A binder for this site, on a carboxymuconolactone decarboxylase family protein from Nonomuraea, faces a mixed chemical problem. Its helices and loops set arginines and carboxylates beside aromatic rings, so an antibody Fv must cover nonpolar surface without leaving charged groups buried and unpaired.

Target sequence: MTEMHFADLWSRDSLSFRDRRLLLLGLFVGQGGLDEEIAVQLDAALRAGELSVEEARELVAFLTHYAGWARGARLNAQLENLVDGLSQG

Starting Fv: VH: QVQLVQSGAEVKKPGASVKLSCKASGYTSTNYFMHWVRQAPGQSLEWLGWIDFGSGRTQYSQKFQDRVTITRDTSARTSYMELSSLRSGDTAVYFCARPKSGDSPEGLHYWGKGTLVTVSS VL: DIQMTQSPDSLAVSLGERATINCKSSQSLYEYMPPRNYLAWYQQKPGQPPKVLIYWASNRASGVPDRFSASGSGTDFTLTISSLQAADVAVYYCHQSYSLPHTFGQGTKVEIK

This is the structural model for those sequences.
Amino acid sequence: MTEMHFADLWSRDSLSFRDRRLLLLGLFVGQGGLDEEIAVQLDAALRAGELSVEEARELVAFLTHYAGWARGARLNAQLENLVDGLSQG
Amino acid sequence: QVQLVQSGAEVKKPGASVKLSCKASGYTSTNYFMHWVRQAPGQSLEWLGWIDFGSGRTQYSQKFQDRVTITRDTSARTSYMELSSLRSGDTAVYFCARPKSGDSPEGLHYWGKGTLVTVSS
Amino acid sequence: DIQMTQSPDSLAVSLGERATINCKSSQSLYEYMPPRNYLAWYQQKPGQPPKVLIYWASNRASGVPDRFSASGSGTDFTLTISSLQAADVAVYYCHQSYSLPHTFGQGTKVEIK
């Protein structure tokens, strides 16, 4: 993005960084076909400590219920791949 | 006006524990991270961990995870950092610090003045 | 852990001249969404806590004079003091908040020549 508008939104105090990541994750899972965007947000949340692995797994369980089994299974695969990467570091 | 007021200097023997406090004033929200950072004499800054003041969630540097505990008292607007099994290498000034905006991974805009902990036999 | 390496370790600059400090991270600090580098610069004077000068690689913190500027992306970052003043004698640190644990550079001492 060449515009500063996205950076400005994340600087606002009304929603936390964590809130915004959770909103984006819900949105991207619900739309489908956004695996790269999902991976970026999951990686950032885990890497920065915004979500624990346990909380991220709860997110998967929650979104599976509302986004459906197929999208939930894909999200779970993405999360567990990232978790495996953390344990190898 | 945000101010972080830290407890006074401590002198400890090896093997003891120390518990430092950091009281926030001039800010009403509990939705922020409080970081703890130390600086040994003549050395760089070393991050110890943070606490999410609202939830009580913590993250610690792996180097200190076995010895550091960060807590908070929301009604007193105070964070505490306890370091156990002290050794001479723990002699440092211990700072509390926080970002301007909540949990933002931005710079640490507010700092306490620091608490000197001296560990000597 | 992300290692942060500053250069030079110390720098002597005449009053009014430009001071340039570099910081290199062992991994990229750039995040795609939001598009941001999680790098901050601090000034620390003896007996004082650090003071943030720059956050997100290039944003000047409130109250920081215009002579302080910063640039860089990914792994290479620069802090510039365009016209050094006596009040700028201090140690300067870079800091990454991209990944836990947060880490700091070893510091650059800036002195008057």

Nothing here is measured: the structures are models, and every effect on binding is a judgement computed from the predicted interface. Numbering is sequential along each chain. Binder residues carry VH or VL, and residues without a chain label belong to the target. Each mutant is built on and compared with the incumbent, the best design so far.

## Mutant 1: VL Leu100

Changing VL leucine 100 to isoleucine, in CDR-L3, has no appreciable predicted effect. Both isomers form a backbone-to-backbone hydrogen bond with Arg47 and rest against Ala48, and isoleucine also reaches Gly49. The bond needs no particular side chain, which may explain the tolerance. The starting design remains the incumbent.

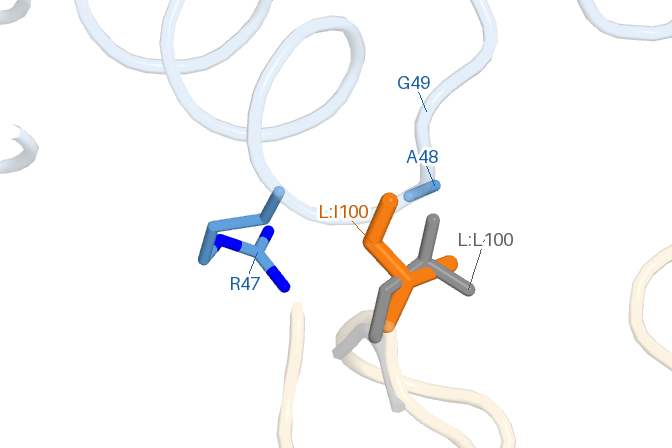
VL leucine 100 to isoleucine, with the old side chain in gray, the new one in orange and the target's Arg47, Ala48 and Gly49 in blue. Each close-up shows one of several predicted models, with close polar atoms joined by dashes; the text counts only contacts that most of the models share.

## Mutant 2: VH Asp103, VH Ser104 and VL Tyr98

This mutant combines VH aspartate 103 to leucine and VH serine 104 to phenylalanine, in CDR-H3, with VL tyrosine 98 to leucine, in CDR-L3. The modelled interaction gets much weaker.

In the incumbent, VH Asp103 lies against Ser16 and Phe17 and hydrogen-bonds to the backbone of Phe17 and Arg18. VH Ser104 touches Phe17, while VL Tyr98 lies against Arg47 and bonds to it through its own backbone. The mutant cannot be placed reliably on the target, so no single edit can be blamed, and none is kept.

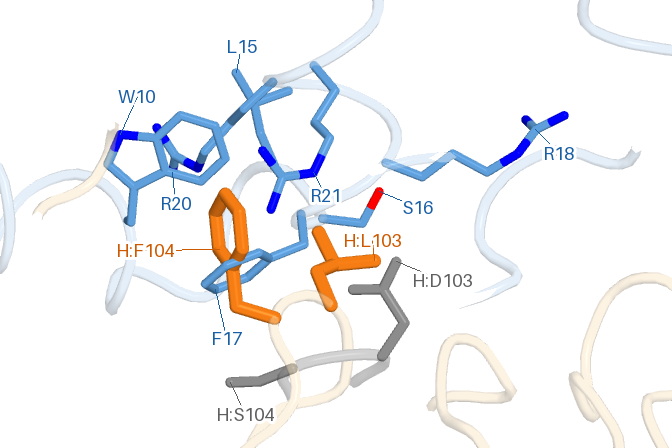
VH aspartate 103 to leucine and VH serine 104 to phenylalanine, laid onto the earlier design's pose near Ser16, Phe17 and Arg18.

## Mutant 3: VL Tyr98

For VL tyrosine 98 to tryptophan alone, the predicted effect is negative. Tyrosine offers Arg47 an aromatic surface, a common partner for a guanidinium group. Tryptophan is aromatic too, yet the mutant's position on the target is uncertain. The larger ring may fit poorly, though no dependable contacts are available to confirm it. Tyrosine stays.

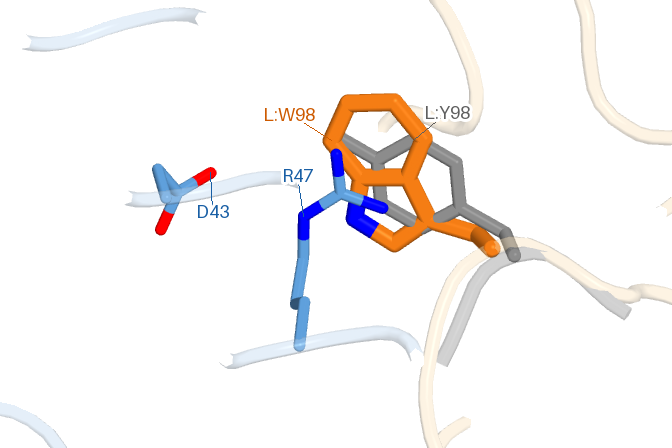
VL tyrosine 98 to tryptophan, beside Asp43 and Arg47.

## Mutant 4: VL Arg36

With VL arginine 36 to lysine, in CDR-L1, the modelled interaction gets stronger. Arginine touches Ala7 and hydrogen-bonds to its backbone, whereas lysine forms a salt bridge with Asp8. Both are cations, so the gain probably reflects where the charge sits.

The surroundings also shift. VL Pro34 and VL Trp56 now meet Phe17, and VL Tyr38 hydrogen-bonds to Arg21, while VH Ser104 loosens its contact with Phe17. This mutant becomes the incumbent.

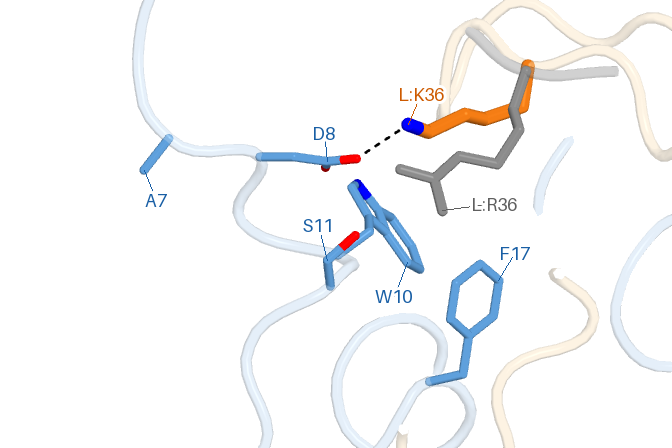
VL arginine 36 to lysine, with Ala7, Asp8, Trp10, Ser11 and Phe17.

## Mutant 5: VH Asp103

Taking VH aspartate 103 to serine leaves the predicted binding about level. The hydrogen bonds to the backbone of Phe17 and Arg18 disappear, and serine only grazes Ser16 and Phe17. A carboxylate suits the exposed amides at the start of a helix, but its bonds may only just repay the cost of shedding water. The incumbent keeps aspartate.

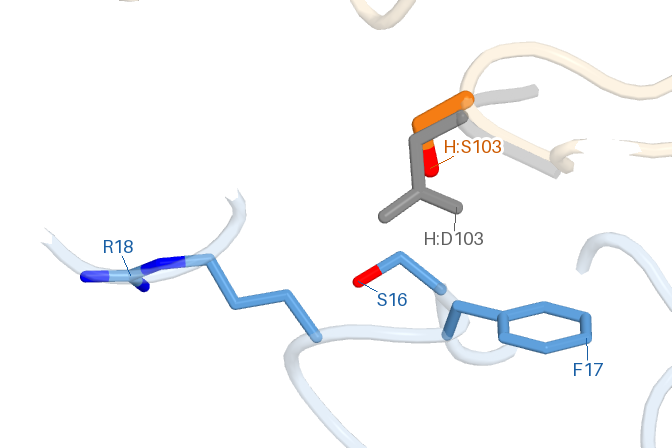
VH aspartate 103 to serine, next to Ser16, Phe17 and Arg18.

## Mutant 6: VH Arg57, VH Ser104 and VL Glu31

Here the edits are VH arginine 57 to serine in CDR-H2, VH serine 104 to threonine in CDR-H3, and VL glutamate 31 to threonine in CDR-L1. Their joint predicted effect is negative.

VH Arg57, although close to the like-charged Arg18, forms a salt bridge with Glu55 and bonds to the Glu50 backbone; serine scarcely reaches Glu55. VL Glu31 pairs with Arg21 and Arg47, whereas threonine finds no lasting partner. VH Thr104 does settle against Phe17. Elsewhere, VH Gln59 leaves Gly49, and the hydrogen bonds from VL Met33 to Gln41 and VL Tyr38 to Arg21 vanish. Lost charge pairing is a plausible cause, but the edits cannot be separated. All are dropped.

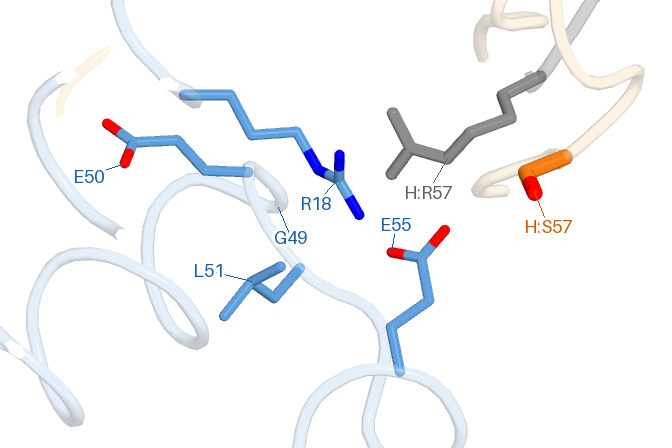
VH arginine 57 to serine, with Arg18, Gly49, Glu50 and Glu55.

## Mutant 7: VL Ser58

The edit VL serine 58 to arginine, in CDR-L2, is neutral in the prediction. Neither residue keeps a contact with the target, so the added charge apparently goes unused. Serine is retained.

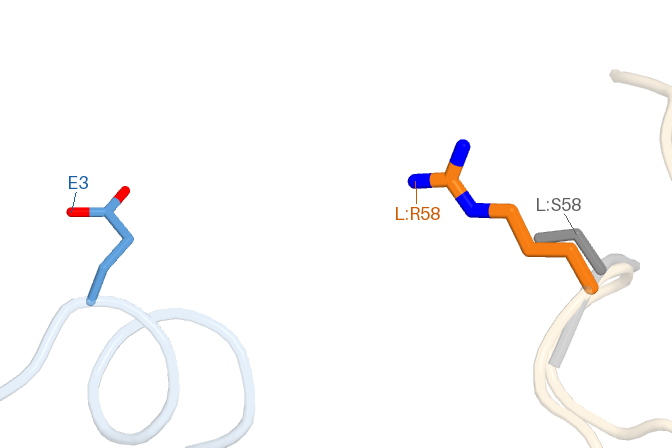
VL serine 58 to arginine, with the target's Glu3.

## Mutant 8: VL Tyr30

The modelled interaction holds steady after VL tyrosine 30 to alanine, in CDR-L1. The ring has no persistent target contact to lose, and alanine makes none, even though neighbouring VL Glu31 is engaged. The incumbent stands.

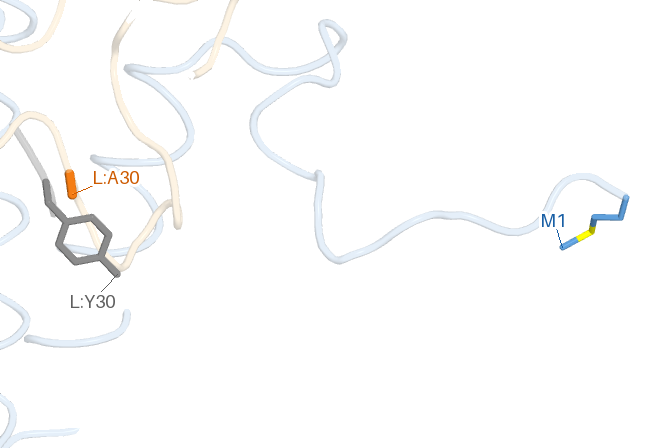
VL tyrosine 30 to alanine, with the target's Met1.

## Mutant 9: VH Ser104

Changing VH serine 104 to glycine makes the modelled interaction weaker. Both residues merely brush Phe17, but nearby VH Ser101 loses its hydrogen bond to Asp13. Glycine allows more backbone freedom and may unsettle CDR-H3, so a lightly engaged residue could still matter through loop shape. The edit is discarded.

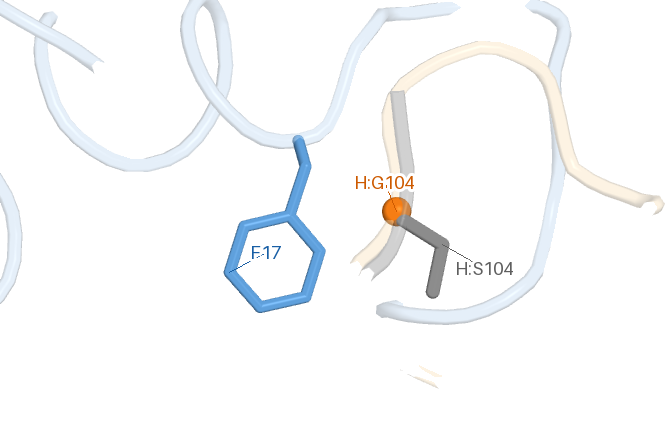
VH serine 104 to glycine, beside Phe17.

## Mutant 10: VL Pro34

The predicted effect of VL proline 34 to valine, in CDR-L1, is positive. Valine sits against Trp10 and Phe17, as proline does. Meanwhile VL Met33 loses its contact with Leu24 and its backbone bond to Gln41, and VL Tyr38 loses its bond to Arg21. These contacts do not explain the gain; perhaps a branched hydrocarbon on a freer backbone fits the rings better. Valine joins VL Lys36 in the new incumbent.

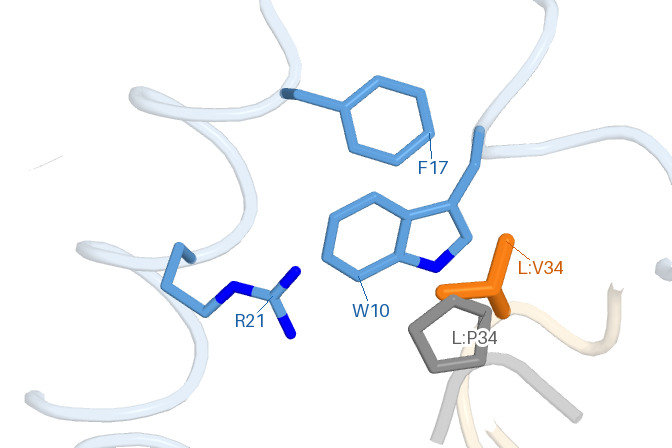
VL proline 34 to valine, with Trp10, Phe17 and Arg21.

## Mutant 11: VL Glu31, VL Met33 and VL Leu100

This mutant carries VL glutamate 31 to leucine, VL methionine 33 to leucine and VL leucine 100 to isoleucine. The predicted effect is strongly negative.

In the incumbent, VL Glu31 pairs with Arg21 and Arg47, VL Met33 touches Phe28, and VL Leu100 lies along Arg47 to Gly49. No trustworthy arrangement emerges for the mutant. Isoleucine was tolerated earlier, which points toward the CDR-L1 edits. Replacing a carboxylate between arginines with hydrocarbon is the likelier problem, but it is not tested alone. The incumbent is unchanged.

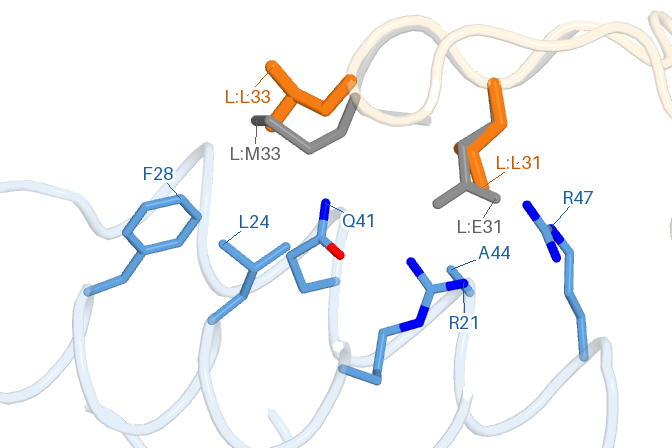
VL methionine 33 to leucine and VL glutamate 31 to leucine, laid onto the earlier design's pose near Arg21, Phe28 and Arg47.

## Mutant 12: VH Arg57

When the edit is VH arginine 57 to tryptophan, the modelled interaction gets weaker. Arginine lies against Arg18, bonds to the backbone of Gly49 and Glu50, and pairs with Glu55. Tryptophan only skims Gly49, Glu50, Ser52 and Glu55. VH Gln59 also parts from Gly49, and VH Asp103 from Ser16. Consistent with the mutant carrying serine here, this patch seems to favor a long, charged hydrogen-bond donor. Arginine stays.

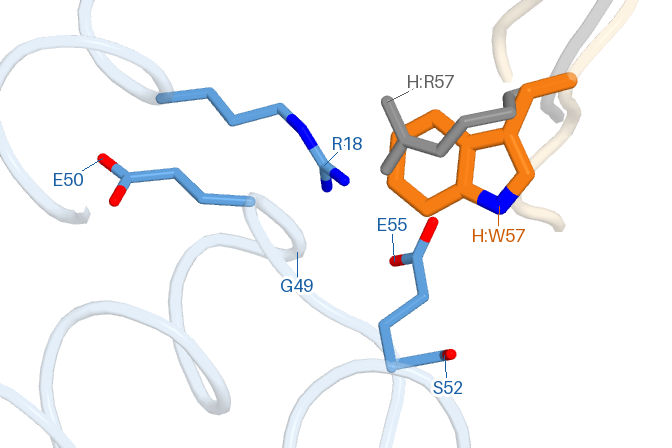
VH arginine 57 to tryptophan, among Arg18, Gly49, Glu50, Ser52 and Glu55.

## Mutant 13: VH Phe33, VH Ser104 and VL Leu100

Together, VH phenylalanine 33 to leucine in CDR-H1, VH serine 104 to histidine and VL leucine 100 to isoleucine have a positive predicted effect.

VH position 33 has no stable target contact in either form, and VL Ile100 repeats leucine's contacts with Arg47, Ala48 and Gly49. The visible difference is VH His104, which rests against Ser11 and Phe17 where serine hardly reached Phe17. A polar ring suits that mixed surface, but histidine is not isolated, so the credit belongs to the combination. All three edits enter the incumbent.

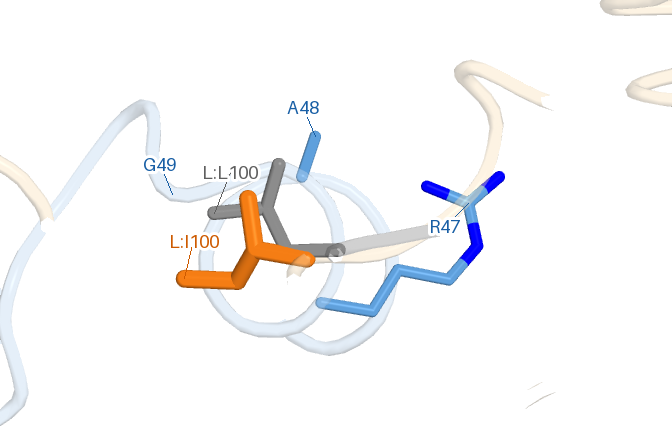
VL leucine 100 to isoleucine, alongside Arg47, Ala48 and Gly49.

## Mutant 14: VH Lys100

Predicted binding is essentially unchanged by VH lysine 100 to arginine, in CDR-H3. The charge is conserved, and neither side chain engages the target consistently. Lysine remains.

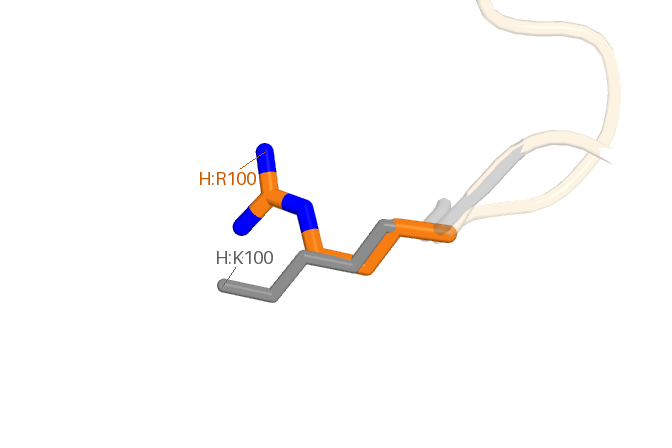
VH lysine 100 to arginine, with no target residue near enough to draw.

## Mutant 15: VH Phe53

With VH phenylalanine 53 to isoleucine, in CDR-H2, the modelled interaction is much the same. Neither residue holds a target contact, so the ring appears dispensable. The edit is not carried forward.

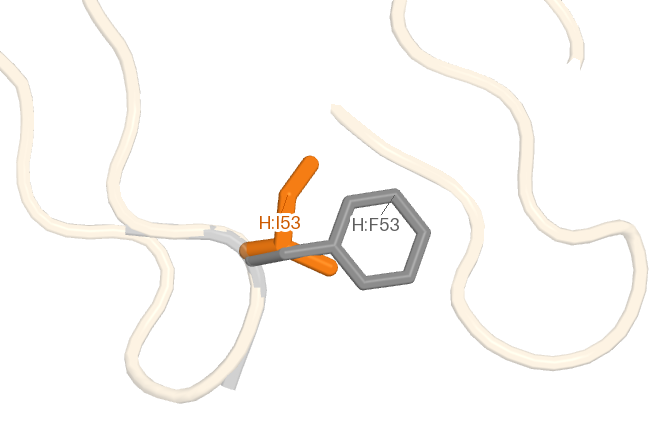
VH phenylalanine 53 to isoleucine, with no target residue within drawing range.

## The resulting design

The best design is mutant 13, carrying VH Leu33, VH His104, VL Val34, VL Lys36 and VL Ile100. Its interface is modelled with confidence, and its predicted interaction is far stronger than that of the start.

Final Fv: VH: QVQLVQSGAEVKKPGASVKLSCKASGYTSTNYLMHWVRQAPGQSLEWLGWIDFGSGRTQYSQKFQDRVTITRDTSARTSYMELSSLRSGDTAVYFCARPKSGDHPEGLHYWGKGTLVTVSS VL: DIQMTQSPDSLAVSLGERATINCKSSQSLYEYMVPKNYLAWYQQKPGQPPKVLIYWASNRASGVPDRFSASGSGTDFTLTISSLQAADVAVYYCHQSYSIPHTFGQGTKVEIK

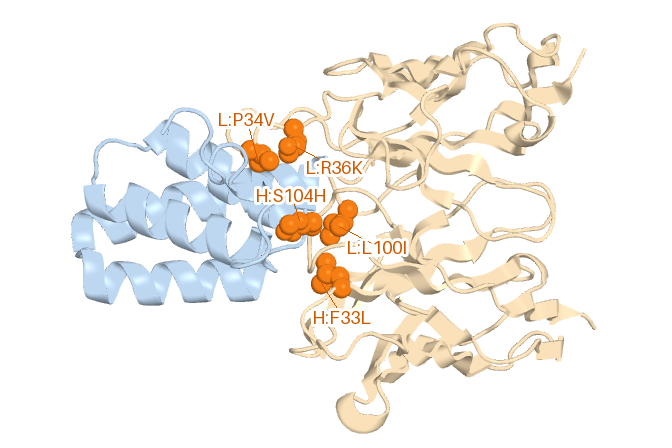
The whole final complex, with the target pale blue, the binder pale orange and side chains that differ from the start as orange spheres.

## What this target wants

The predictions favor well-placed charges: lysine at VL 36 for Asp8, arginine at VH 57 for Glu55 and the Glu50 backbone, and probably glutamate at VL 31 for Arg21 and Arg47.

They also favor covering Phe17. A compact hydrophobic valine at VL 34 spans it and Trp10, with VL Tyr38, VL Trp56, VH Pro105 and VH His104 completing the cover. At Arg47 to Gly49, the preference is tyrosine at VL 98 and either leucine or isoleucine at VL 100. VH 103 accepts aspartate or serine.

The models argue against tryptophan at VH 57 or VL 98, glycine at VH 104, and sets of edits that strip charges from the interface. Single edits at positions out of contact with the target bring no predicted gain.